# Substitutions in a minibinder against a rhodanese domain-containing protein

The starting design was a helical minibinder of 63 residues, modelled against a rhodanese domain-containing protein from Burkholderiaceae.

Target sequence: MSTLDQLYAKADERRAQGALNYAGALLPVEAFELLQLDPSARLVDVRTRAELDWIGRPLVGDGQYLHLEWTRYPGGVPNAEFVNELKAALPAADTPILFLCRSAARSKLAAVASAQAGYTKAFDLLEGFEGTKDAEGHRKTVDGWCFRKLPWIGA

Starting sequence: NRALEEARKMIKNGKTPKEVAQFLLDNVDLDDIPDLVEDLKENAPRSYWRELRRRAKRVVRRR

Structure prediction before any mutation:
Amino acid sequence: MSTLDQLYAKADERRAQGALNYAGALLPVEAFELLQLDPSARLVDVRTRAELDWIGRPLVGDGQYLHLEWTRYPGGVPNAEFVNELKAALPAADTPILFLCRSAARSKLAAVASAQAGYTKAFDLLEGFEGTKDAEGHRKTVDGWCFRKLPWIGA
Amino acid sequence: NRALEEARKMIKNGKTPKEVAQFLLDNVDLDDIPDLVEDLKENAPRSYWRELRRRAKRVVRRR
């Protein structure tokens, strides 16, 4: 079984163990490795533009990064066009998609919505970009893309 | 949002970008600062808002 096959199998194991309503989940290192091995895979960053402009973003392969807000600012309102925008950007329903947010709350919601819309390979990228807060209220110190030292660029 | 409405009031009452930035940094979770400051864009002249943003962003990015 190839490394890529093992990564997809691990995502499905988490789907089954968690009874997820989407195709599965991957830890940041697993997701990055999948993106390197599968050129068809996409990372969809569902954070706000403010979060991108203030904090930065992950670096992945050419053409593999998409930004599609789950909520829009100013105002903090739900993006009613999320699924339509996703379909416009990624029309193939079998496109492997790793949804990323700050700490993996919004990305789960995006994965559910995408699975309901017919995407067969909608995955949650666990831990998120910045991960969880530590005891002092800081991020990037416990888990997440940045903590795992994966490629990223600041704002 | 209580902090957002207070910041709007401070701007309307002539508080400086420095004063508003400090209020937000003292009273709002740093996670929420980027979106909250972006929400204030329409509540101030562009140069005022850019200075407010610059001050708050420096602190948030150093976290």
């Amino acid at each position: 079984m190839s490394t890529l096959d093992q990564l997809y199998a691990k995502a499905d194991e988490r789907r089954a163990q968690g009874a997820l309503n989407y195709a599965g989940a991957l830890l940041p290192v697993e997701a990055f490795e999948l993106l390197q091995l599968d050129p068809s895979a996409r990372l969809v960053d569902v954070r706000t533009r403010a979060e991108l402009d203030w904090i930065g973003r992950p670096l992945v392969g050419d053409g593999q990064y998409l930004h599609l807000e789950w909520t829009r600012y100013p105002g903090g309102v739900p993006n009613a066009e999320f699924v339509n925008e996703l379909k416009a950007a990624l029309p193939a329903a079998d496109t492997p998609i790793l949804f990323l947010c700050r700490s993996a709350a919004r990305s789960k919601l995006a994965a559910v919505a995408s699975a309901q819309a017919g995407y067969t390979k909608a995955f949650d990228l666990l831990e998120g970009f910045e991960g969880t807060k530590d005891a002092e209220g800081h991020r990037k110190t416990v888990d997440g893309w940045c903590f795992r030292k994966l490629p990223w660029i600041g704002a | 949002n209580r902090a957002l409405e207070e910041a709007r009031k401070m701007i309307k009452n002539g508080k400086t970008p420095k004063e508003v930035a400090q209020f937000l940094l003292d009273n709002v979770d740093l996670d929420d600062i980027p979106d909250l400051v972006e929400d204030l864009k329409e509540n101030a002249p562009r140069s005022y808002w850019r200075e407010l943003r610059r001050r708050a962003k420096r602190v948030v990015r150093r976290r």

The binder's third and fourth helices surrounded target W54, which met binder residues I33, P34, V37, E38, R53, A56, K57, V60 and R61. Binder D29 and D31 formed salt bridges to a basic patch, while D35 and D39 lay against target Y73 and P74. All structures and changes in binding described here came from computational prediction, and none was measured. Each step altered the best design so far, called the parent.

## 1. R61→L

Substituting R61→L in helix 4 made the predicted affinity far lower. The arginine had rested on target W54 and hydrogen-bonded to the backbone of target A155, which a leucine side chain cannot do. That loss may have mattered in this parent, but the variant could not be placed reliably.

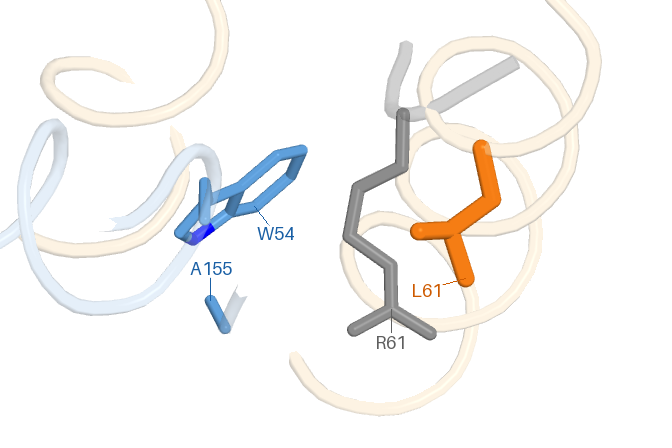
R61→L overlaid on the parent's pose, with the old side chain gray, the new one orange, and target W54 and A155 blue. Only one of the repeated predictions is pictured each time, with dashes for its possible hydrogen bonds; the text counts only contacts that most of the models share.

## 2. D31→E

With D31→E in helix 3, the design ranked far worse. The aspartate had made a backbone hydrogen bond with target R102 and salt bridges with K133 and R139. Glutamate kept the charge yet gave no dependable binding geometry, suggesting that side-chain length mattered.

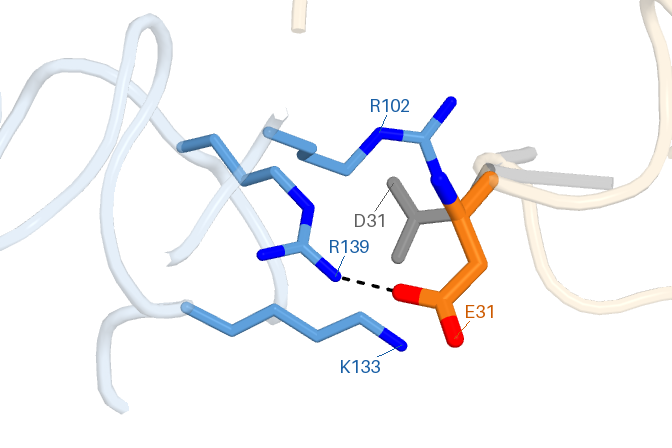
D31→E beside target R102, K133 and R139.

## 3. K57→I

The helix 4 substitution K57→I came out far behind. Lysine had lain along target W54 and hydrogen-bonded to the backbone of target D53. The shorter, branched isoleucine may have fitted this surface poorly, although the complex was too uncertain to show how.

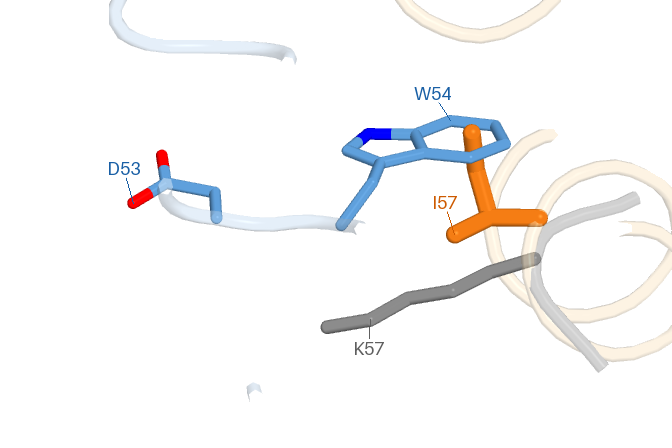
K57→I overlaid on the parent's pose, with target D53 and W54.

## 4. E38→L and A56→F

Together, E38→L and A56→F ranked far worse. In helix 3, E38 had touched target A50 and hydrogen-bonded to W54, which A56 met from helix 4. No reliable pose remained, and either the lost polar group or the added bulk could have been responsible.

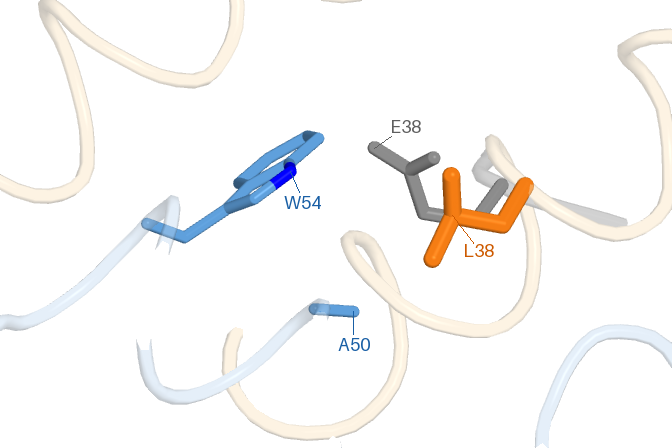
E38→L overlaid on the parent's pose, with target A50 and W54.

## 5. D31→E and D35→Q

Predicted affinity was far lower when D31→E was paired with D35→Q. Binder D35 had hydrogen-bonded to target T48 and touched Y73, close to the like-charged E51. Neutralizing it did not rescue D31→E, and the binder's placement stayed uncertain.

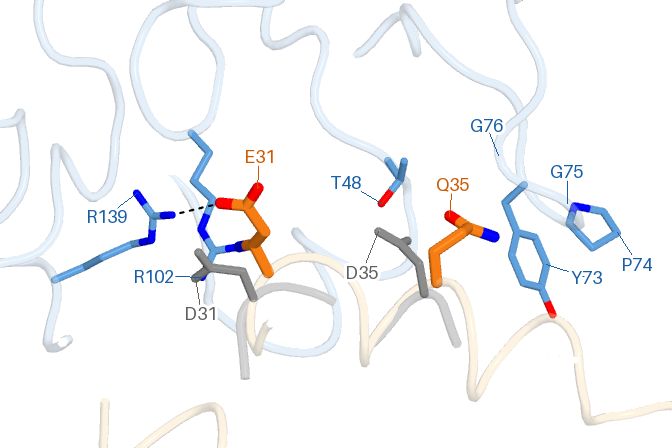
D31→E and D35→Q near target T48, Y73, R102 and R139.

## 6. P34→Y

The P34→Y variant fell far behind in the prediction. This proline, early in helix 3, had nestled against target A50 and W54. Tyrosine yielded no trustworthy pose, plausibly because its ring needed more room than that space offered.

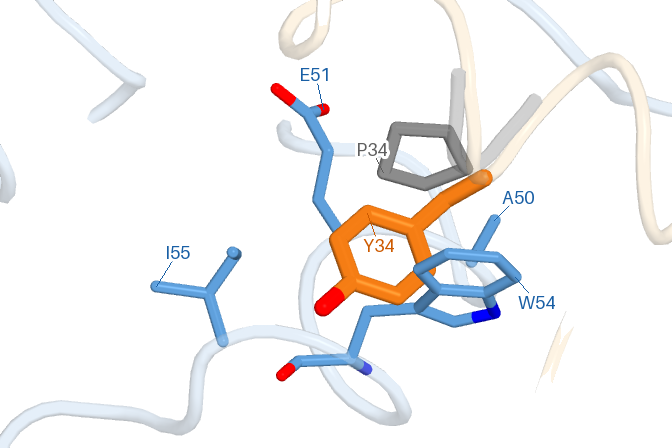
P34→Y overlaid on the parent's pose, with target A50, E51, W54 and I55.

## 7. D31→W, R61→F and R63→D

Combining D31→W, R61→F and R63→D gave a far worse ranking. The substitutions removed an acid from the target's basic patch, the hydrogen-bond donor to target A155, and the positive partner of target E130. With no convincing complex, their effects could not be separated.

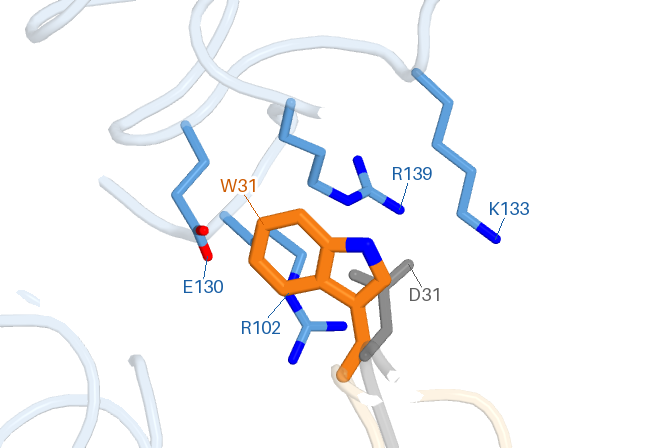
D31→W overlaid on the parent's pose, with target R102, E130, K133 and R139.

## 8. P34→Y, D39→L and A56→L

A variant carrying P34→Y, D39→L and A56→L had far lower predicted affinity. Binder D39 had touched target P74, and A56 had touched W54. Leucines facing these nonpolar partners failed to offset P34→Y, and the pose was again unresolved.

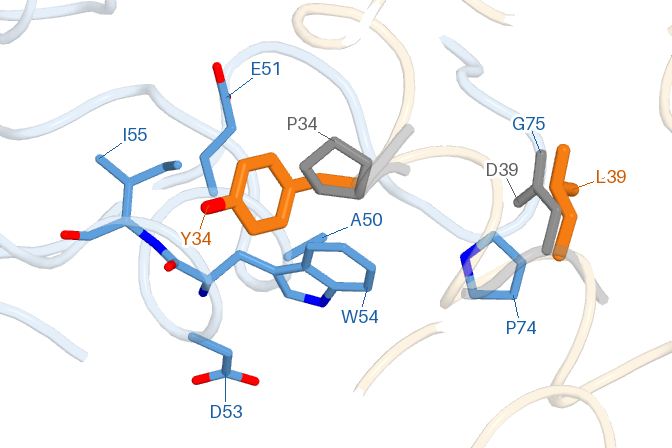
P34→Y and D39→L overlaid on the parent's pose, near target A50, W54 and P74.

## 9. E38→Q and R61→G

The pair E38→Q and R61→G came out far behind. Glutamine removed a charge beside target W54, while glycine removed the side chain that reached target A155 and may have loosened helix 4. The binder could not be positioned with confidence, and the starting design remained the parent.

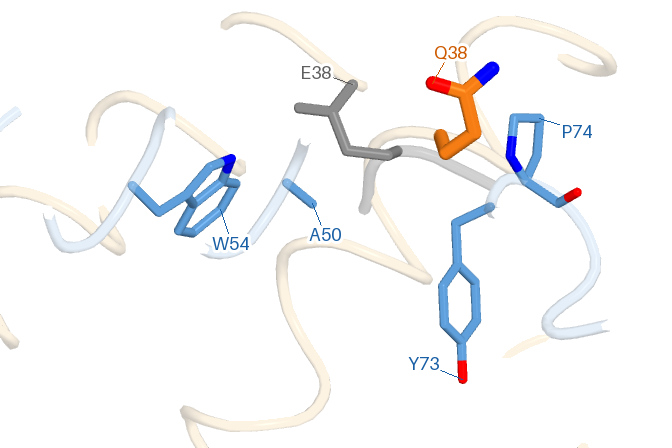
E38→Q overlaid on the parent's pose, with target A50, W54, Y73 and P74.

## 10. L25→I, L36→I and D39→E

The substitutions L25→I, L36→I and D39→E ranked better, and all were carried forward. Position 25, in helix 2, had no stable target contact before or after. In helix 3, I36 gained packing against target Y73, and E39 kept the contact with target P74. Binder N1 also acquired a hydrogen bond to Y73. Fuller engagement of that tyrosine may explain the gain, but no single substitution could be credited.

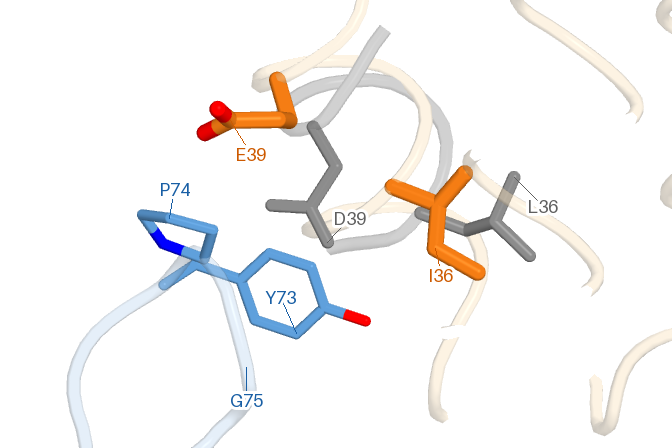
D39→E and L36→I beside target Y73, P74 and G75.

## 11. A56→V

Predicted affinity was lower with A56→V, so the parent was retained. Valine still met target W54, but contacts with target Y73 shifted: binder E38 and E39 gained backbone hydrogen bonds, while N1 lost its bond. The extra bulk may have nudged the binder aside, consistent with the poor rankings of the combinations containing phenylalanine or leucine here.

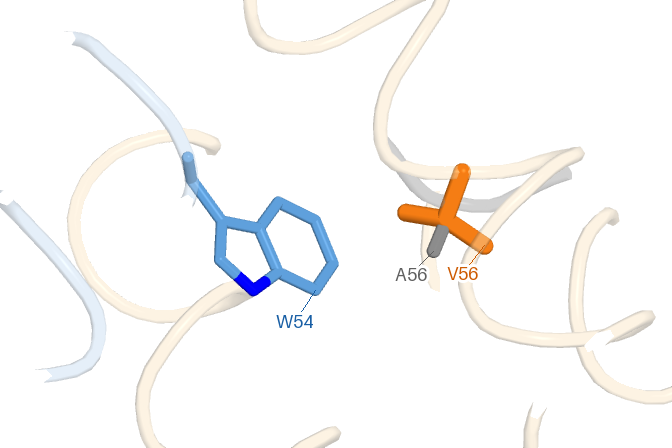
A56→V beside target W54.

## 12. E39→S and R63→Y

With E39→S and R63→Y, the design came out ahead and became the parent. Serine only grazed target Y73 and P74. The terminal arginine had formed a salt bridge with target E130 but sat near the positive R102 and R139. Tyrosine kept the packing on target H138, and its backbone hydrogen-bonded to that of R139.

Relief of charge repulsion was a plausible benefit, although the substitutions were not tested separately. The gain came despite binder N1 losing its bond to target Y73 and binder R61 leaving target W54.

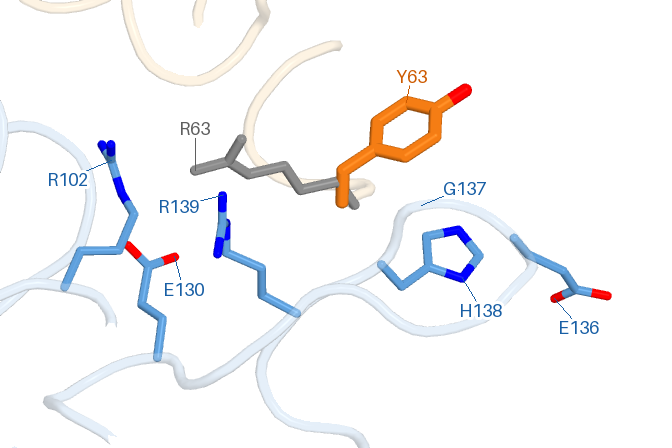
R63→Y among target R102, E130, H138 and R139.

## 13. N1→D and Y63→R

Introducing N1→D with the reversion Y63→R ranked worse, and neither was kept. Binder D1 gained a hydrogen bond to target Y73. Arginine recovered the salt bridge to target E130, but lost the H138 packing and the backbone bond, and again brought positive charge near R102 and R139. This supported a preference for tyrosine without excluding a cost from D1.

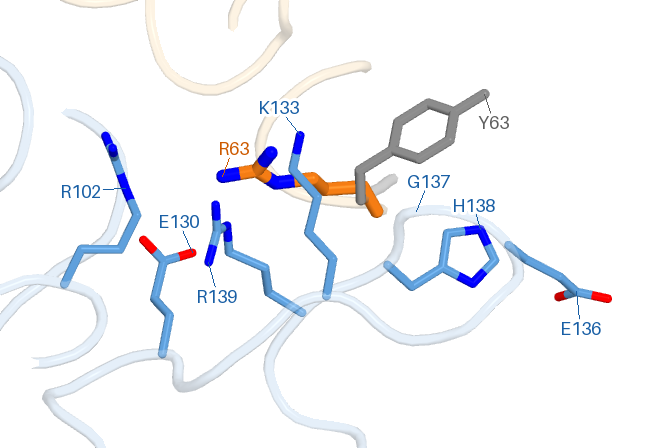
Y63→R among target R102, E130, H138 and R139.

## 14. K18→A

The K18→A substitution left predicted affinity about the same and was not adopted. Neither side chain at this helix 2 position made lasting contact with the target, which probably explains the indifference.

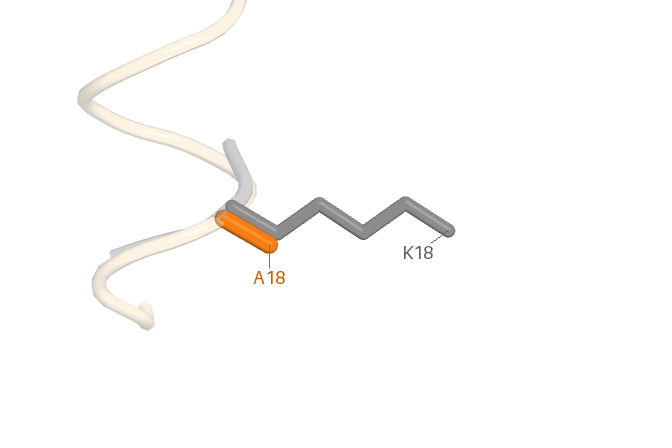
K18→A, with no target residue near enough to draw.

## 15. R61→L

Made on the current parent, R61→L ranked better and was carried forward. Leucine gave up the hydrogen bond to target A155 and only brushed W54 and I55, while binder K57 lost its bond to target D53. These contacts did not readily explain the gain. The same substitution had ranked far worse in step 1, so its effect depended on the intervening changes. Perhaps Y63 now secured the binder's end, making the arginine dispensable.

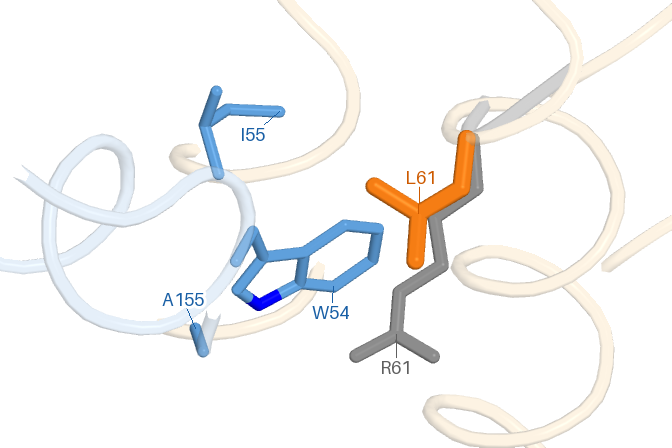
R61→L near target W54, I55 and A155.

## 16. D32→H

The D32→H variant came out roughly level with the parent, which was retained. This helix 3 aspartate had only skimmed target Y73, and histidine made no persistent contact, suggesting a peripheral position.

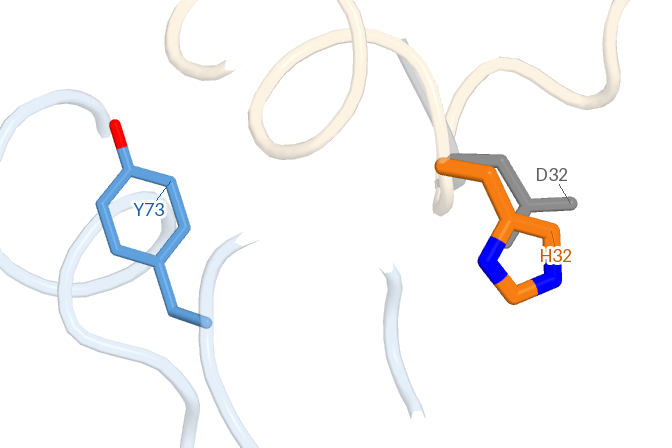
D32→H near target Y73.

## The final design and what the predictions favor

The best design emerged from step 15 and carried L25→I, L36→I, D39→S, R61→L and R63→Y. It ranked far better than the start, with a confidently predicted interface.

Final sequence: NRALEEARKMIKNGKTPKEVAQFLIDNVDLDDIPDIVESLKENAPRSYWRELRRRAKRVVLRY

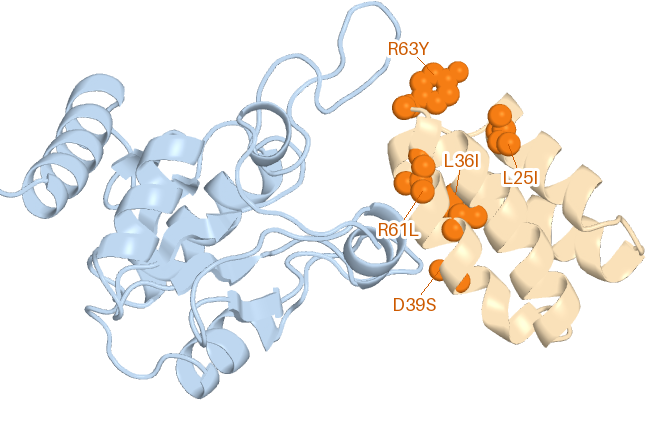
The final complex, with the target pale blue, the binder pale orange, and side chains that differ from the start as orange spheres.

The predictions favor a snug enclosure of target W54, built from nonpolar binder residues I33, V37 and V60, compact P34 and A56, the long chains of R53 and K57, and a hydrogen bond from E38. They also favor short acids facing the target's basic patch, with binder D29 paired to K133 and D31 to R102 and R139. Binder D35 supplies a further hydrogen bond to target T48.

At the edges, the favored combination includes I25, I36, a small S39 and an uncharged aromatic at position 63 against target H138, although none was tested alone. Leucine at 61 is favored only in the later background. The predictions argue against added bulk at binder positions 34 and 56, a longer acid at 31, isoleucine at 57 and, more tentatively, positive charge at 63.